# Side-chain swaps in a minibinder against a DUF4265 protein

The site on this DUF4265 domain-containing protein from Actinomycetaceae mixes hydrophobic side chains with many aspartates and glutamates, mostly on helices. A binder has to cover the greasy surface without stranding nearby carboxylates away from water or a polar partner. All structures and outcomes here came from computational prediction, and real binding may differ.

Target sequence: MRVYFPALSSDLGEEQISLRQAFVAVPSPDMGREDVEVLEDDAQVEAALASLILLRDAPTHAYARIVLATDIQTDAVPSGTGVLEVNNVRCDWNDVVAILADDGETSEQVRRVIEADDQDQADHAISDLWEFPLQWFDVSERDALRKILK

Starting binder, 67 residues with two helices facing the target: SEERREAMRRRLGMALLLMFALAELMRQPESEEEREEREEEVRELIAMLRKAFREARREMREEARAQ

Structure prediction before any mutation:
Amino acid sequence: MRVYFPALSSDLGEEQISLRQAFVAVPSPDMGREDVEVLEDDAQVEAALASLILLRDAPTHAYARIVLATDIQTDAVPSGTGVLEVNNVRCDWNDVVAILADDGETSEQVRRVIEADDQDQADHAISDLWEFPLQWFDVSERDALRKILK
Amino acid sequence: SEERREAMRRRLGMALLLMFALAELMRQPESEEEREEREEEVRELIAMLRKAFREARREMREEARAQ
């Protein structure tokens, strides 16, 4: 199943990825293809939000949303449909099929989100940032992405 | 409408600020027992706010497509 893990720029340089809560899209039986695509996007949005929360607690990292799209098999997913939380499941780089991340051109927009302290700052910062889609990187681009981000 | 889109942007910003504030609360030192109870409550609230953010964003996308 496709599981989306939030990440920090330091993970890109490490063999072992830190253990974090992740997200999976589990479609209901009556969803068509378009609804499934929307649900997958929703899971990526939740992972991107989680990456911003991680980054706020780790301000020495590059200002970028980073989401690892992984293919893993686990029985740790709770029953149900929608965007579900996956806990206590570690991924490694062999599981990662894509890195969904900001490419450095949005670092100022990410910084404004991280540093927002009031409603007006938050409204503008998050609206501006979400106009930029995450970029898709192959896992082989991991080192290049790390250098672009820092 | 522009008024509806602005309201949805405010929902996004509010959810973000609340998630940041709750994450900061989890870092404050307290007794072991109080920390465990607070962490569970804060995790539940953060999960709820992430869902609200996602729903508001979806509503904005659906409204944009209808126009």

Each variant was made from the template, the best design up to that point, and was compared with it. Swaps were carried forward only when a variant scored above the template.

## M14T/F53M

Binder F53, on helix 2, sat against target V45, L49, I126 and W130, while M14, on helix 1, only grazed target Q119 and D123. The variant scored below the template and could not be placed confidently. Methionine may have filled the hydrophobic patch less well than a ring, though the threonine could also have contributed.

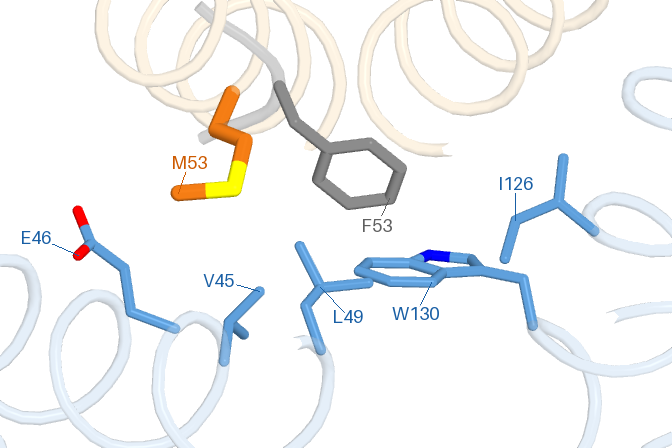
F53M beside target V45, L49, I126 and W130, with the old side chain gray, the new one orange and target residues blue. Here and below, any dashes link polar atoms that lie close in one sampled model; the text goes by what most predictions agree on, which may be fewer bonds.

## L12M/R50E

On helix 1, L12 brushed target I126. On helix 2, R50 formed salt bridges with target E46 and E85, hydrogen-bonded to Q21 and lay against F23 and L49. The pair was predicted to be harmful, and no reliable pose emerged. A glutamate between two carboxylates would probably be repelled, although this swap was not tested alone.

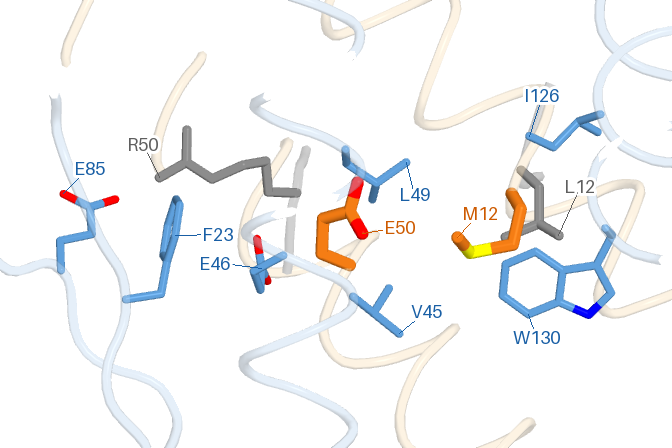
R50E and L12M with target F23, E46, L49, E85 and I126.

## M14E/R61Q

Binder M14 lay at the margin by target Q119 and D123, and R61, late in helix 2, paired with target D41. These swaps were predicted to be harmless, and the template stayed. E14 kept the glancing contacts, and Q61 had no lasting partner, suggesting that the outlying salt bridge was dispensable.

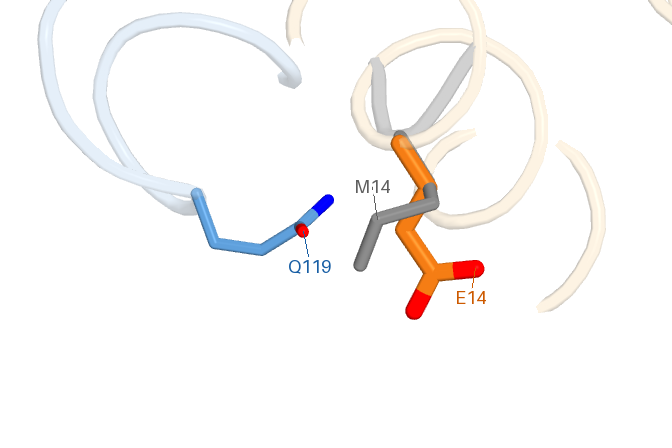
M14E near target Q119.

## L17Q/K51R

L17 of helix 1 rested on target D118 and A122, and K51 of helix 2 just reached target E46. The variant scored level with the template and was not kept. Q17 still met target A122, and R51 skimmed E46 and E85. Binder R9 gained a hydrogen bond to target S127 and F20 reached target L52, while R10 lost its backbone hydrogen bond to target Q119 and L16 left target V113. Gains and losses may have cancelled.

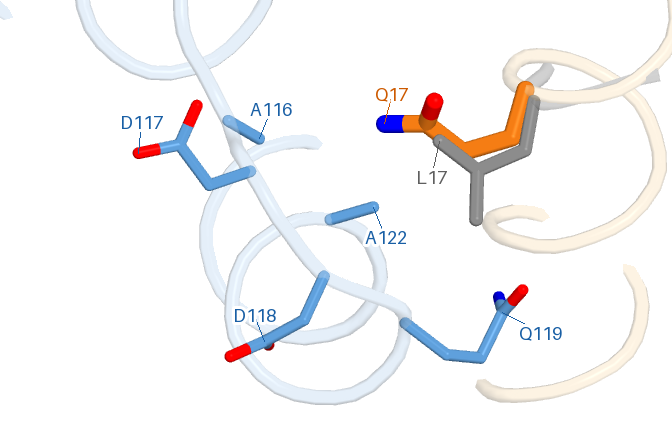
L17Q beside target D118, Q119 and A122.

## F53R/R65Y

Binder F53 occupied the patch between target L49 and W130, whereas R65, near the C-terminus, had no regular partner. This variant was predicted to bind far worse. Its placement was uncertain, but the cost of burying a charge among hydrophobic side chains offered a likely explanation.

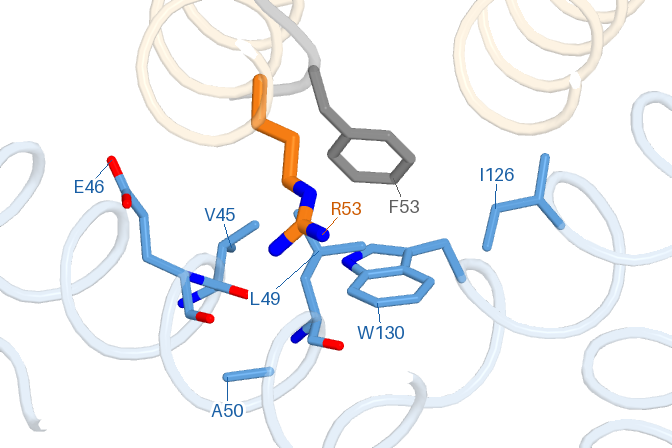
F53R, overlaid on the template's pose, among target V45, L49, I126 and W130.

## L17V/K51M

Valine replaced binder L17, which touched target D118 and A122, and methionine replaced K51, loosely adjacent to target E46. The result scored below the template, with no dependable pose. Valine's shorter reach and weaker helix preference could have mattered, as could the loss of a positive charge near E46.

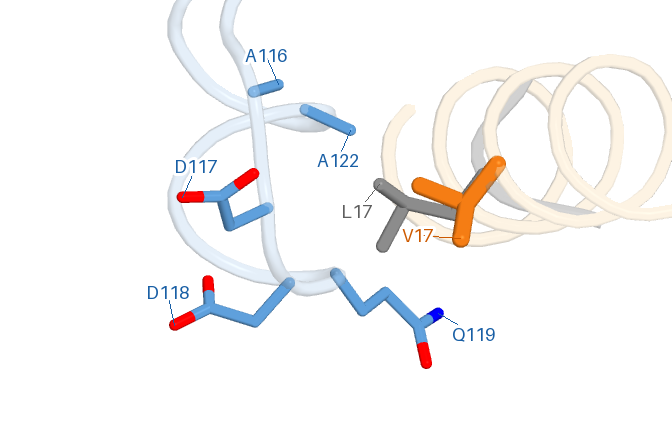
L17V beside target D118, Q119 and A122.

## R9K/L16D

Both swaps fell on helix 1, where R9 leaned on target S127 and L16 on target V113 and I126. Together they were predicted to be very harmful, and the binder's position became unclear. Since lysine preserved the charge at position 9, the likelier cause was an aspartate facing two aliphatic side chains.

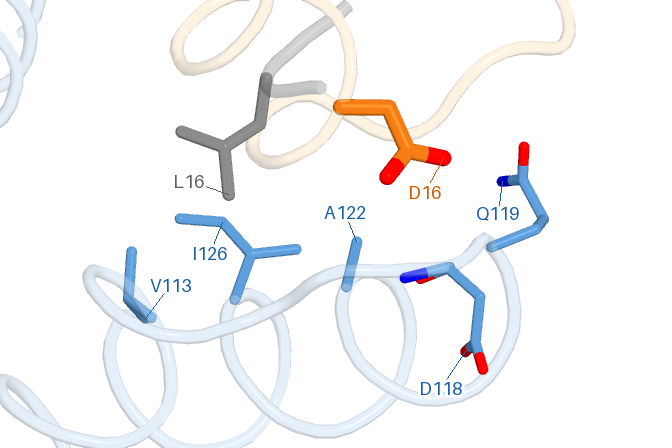
L16D, overlaid on the template's pose, near target V113, A122 and I126.

## G13I/R57S

G13 of helix 1 lightly touched target Q119, A122, D123 and I126, and R57 of helix 2 lay on target W130. The variant scored far below the template and gave no trustworthy pose. Isoleucine may have lacked room where the helices approached closely, but its effect was not separated from the serine's.

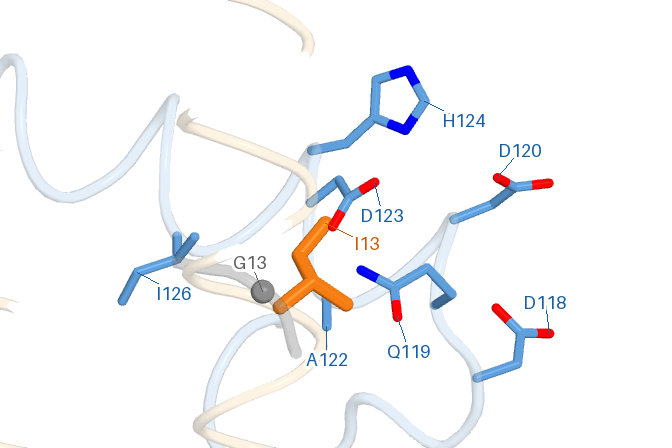
G13I, overlaid on the template's pose, facing target Q119, A122, D123 and I126.

## L12R

Binder L12 made only slight contact with target I126. With arginine there, the design was predicted to bind worse and could not be positioned reliably. So faint a contact explained little, though a charge may have suited the hydrophobic border poorly.

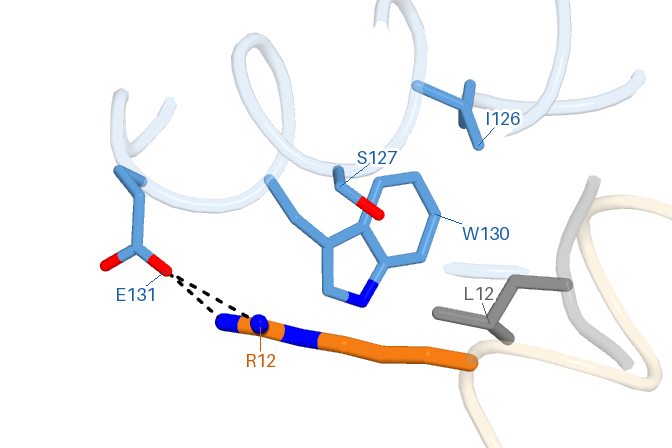
L12R near target I126, S127, W130 and E131.

## R10E

On helix 1, R10 lay against target D123 and made a backbone hydrogen bond to Q119. Reversing its charge was predicted to be harmful. No convincing pose remained, plausibly because glutamate repelled target D123.

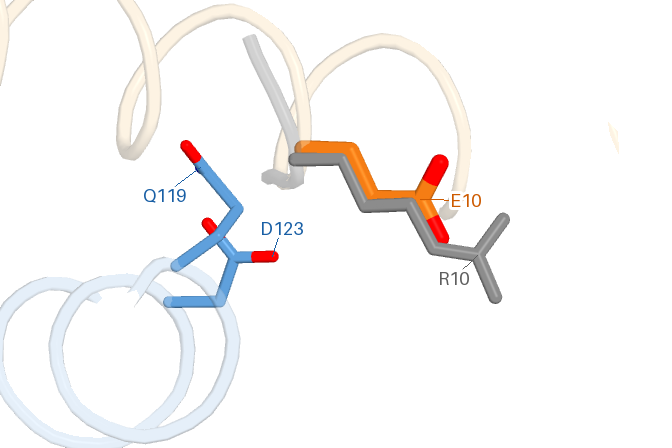
R10E beside target Q119 and D123.

## L12V/F53D

Binder L12 grazed target I126, which F53 also covered along with target V45, L49 and W130. The double swap scored far below the template, leaving the pose unresolved. Aspartate removed the ring and put a charge on nonpolar surface, probably the larger penalty, although valine may have added to it.

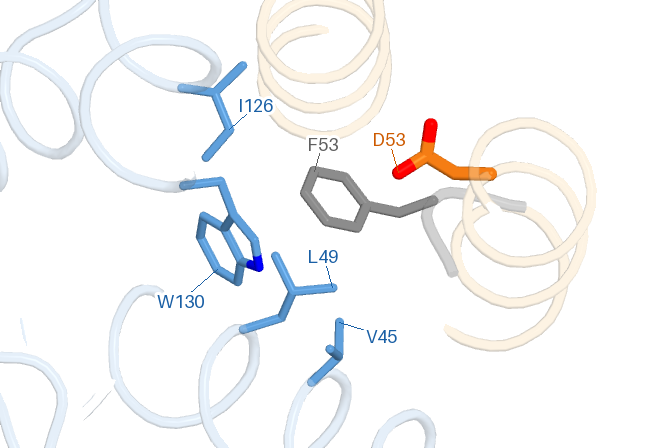
F53D, overlaid on the template's pose, among target V45, L49, I126 and W130.

## I46M

I46 of binder helix 2 made marginal contact with target I53. Methionine was predicted to be helpful, and this variant became the template. M46 touched I53 just as lightly, so the contacts did not explain the gain. An unbranched side chain may simply have suited the helix better.

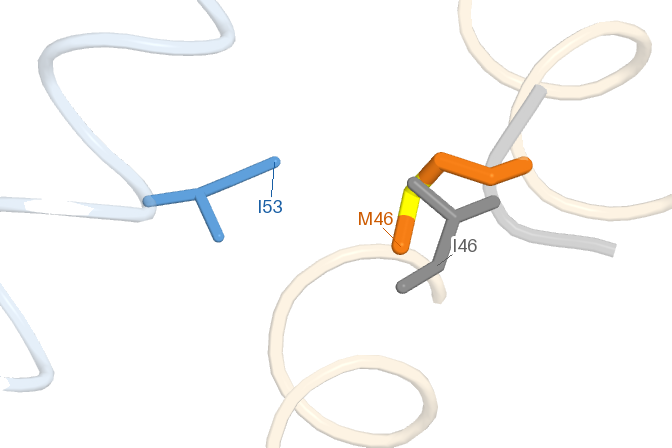
I46M next to target I53.

## R27M/R50H

In the new template, R27 of helix 1 formed a salt bridge with target D57, and R50 bridged target E46 and E85 while touching F23. The variant was predicted to bind worse. M27 still touched target D57, H50 hydrogen-bonded to target E46, and binder E24 paired with target R56. These contacts apparently did not make up for the salt bridges lost at the swapped positions.

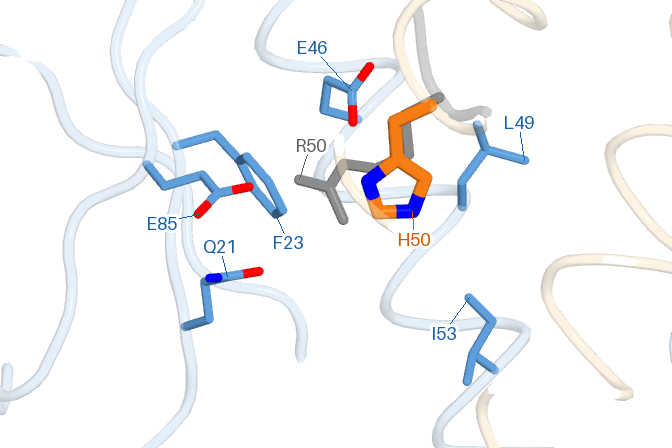
R50H among target Q21, F23, E46, L49 and E85.

## R54A/R57A

On helix 2, R54 formed salt bridges with target D42 and E46 and touched V83, while R57 rested on target W130. The double alanine variant scored far above the template and replaced it.

A54 sat against target D42 and V45, and A57 only skimmed W130. Binder K51 gained a salt bridge to target E46 and a hydrogen bond to the backbone of V83, and binder R58 settled on target V38. Smaller side chains may have let the helix seat more snugly, with K51 taking over at E46. Neither swap could be credited alone.

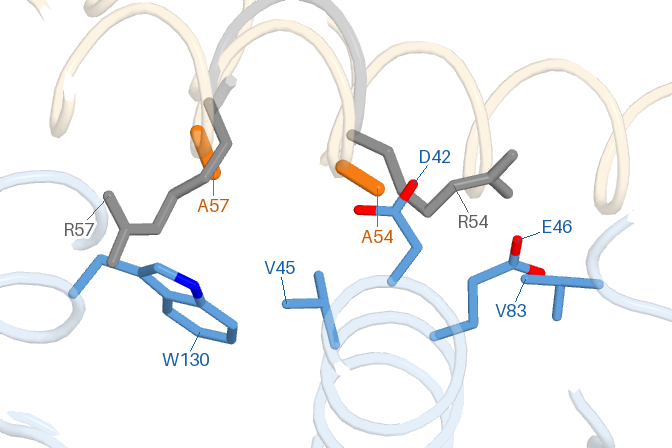
R54A and R57A with target D42, V45, E46, V83 and W130.

## L18G/P29I

Neither L18 in binder helix 1 nor P29 in the loop made sustained contact with the target. The variant was predicted to bind better, and both swaps were carried forward. G18 and I29 also lacked target partners. Binder L12 now met target S127, and R10 traded its backbone hydrogen bond to target Q119 for packing. The gain had no clear explanation in the contacts and may have reflected a shift in the binder's fold.

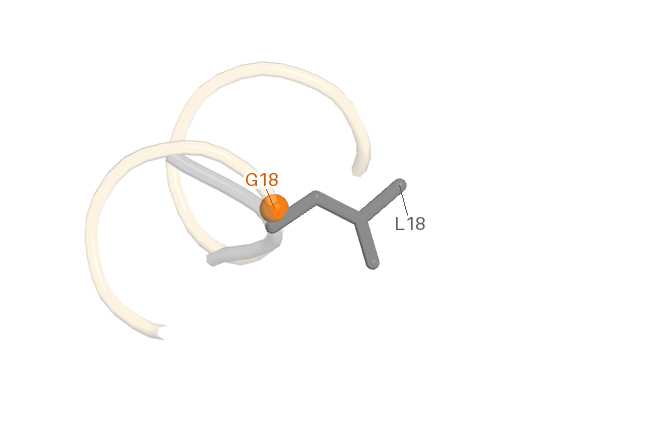
L18G, with no target residue near enough to draw.

## F20E/R27N

On helix 1, F20 covered target I53, R56 and V113, and R27 paired with target D57. The swaps were predicted to be harmless but were not adopted. E20 formed a salt bridge with target R56, N27 hydrogen-bonded to D57, and binder R50 lost touch with target L49. The new polar pairings may have offset the lost packing.

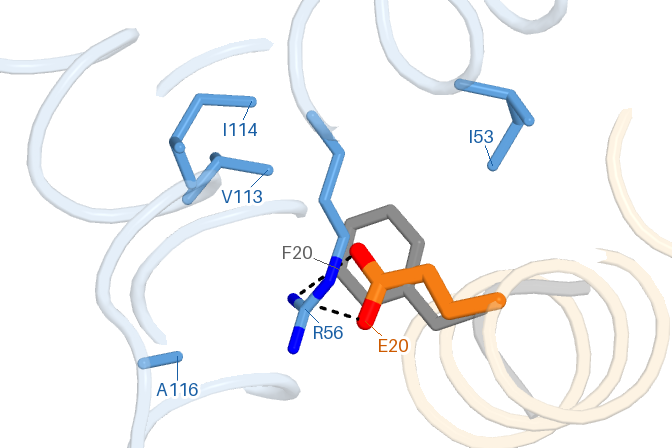
F20E beside target I53, R56, V113 and I114.

## L12I/L16F

Binder L12 lay against target S127, and L16 against target V113 and I126. This variant scored below the template. I12 moved to target I126, F16 added target L49 and L52 to its partners, and binder F20 reached target I114. The broader contact did not explain the decline; crowding by the ring or a β-branched residue at position 12 could have been responsible.

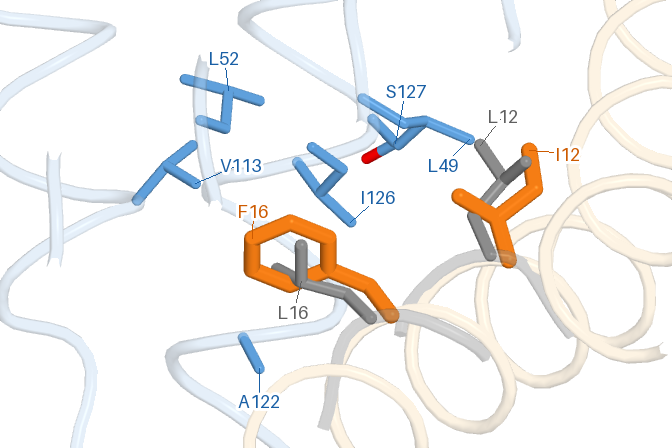
L16F and L12I with target L49, L52, V113, I126 and S127.

## The final design and what the predictions favored

The best design carried L18G/P29I/I46M/R54A/R57A. It had a confidently modelled interface and was predicted to bind far better than the start.

Final sequence: SEERREAMRRRLGMALLGMFALAELMRQIESEEEREEREEEVRELMAMLRKAFAEAAREMREEARAQ

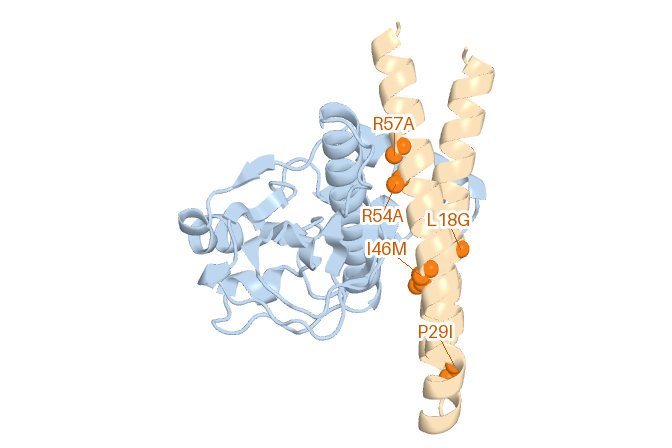
The final complex, with the target pale blue, the binder pale orange and side chains that differ from the start as orange spheres.

The predictions favored a hydrophobic center, with binder F53 on target V45, L49, I126 and W130, and binder L16 on target V113 and I126. Every variant with a charge at either position scored far below its template, though each carried a second swap. No variant replacing binder L12 or G13 matched its template either.

Around that center, the favored design met target acids with positive side chains: R10 at D123, R50 at E46 and E85, K51 at E46, and R58 at D42. Not every salt bridge appeared necessary. Alanines at binder positions 54 and 57 were together strongly preferred to arginines, and variants with polar swaps at 20, 27 and 61 were tolerated. M46 and the G18/I29 pair were predicted to help with little or no target contact.

Overall, the predictions favored keeping the central phenylalanine and leucine, leaving binder positions 13, 54 and 57 small, and avoiding both charges in the hydrophobic center and acidic residues at positions 10 and 50.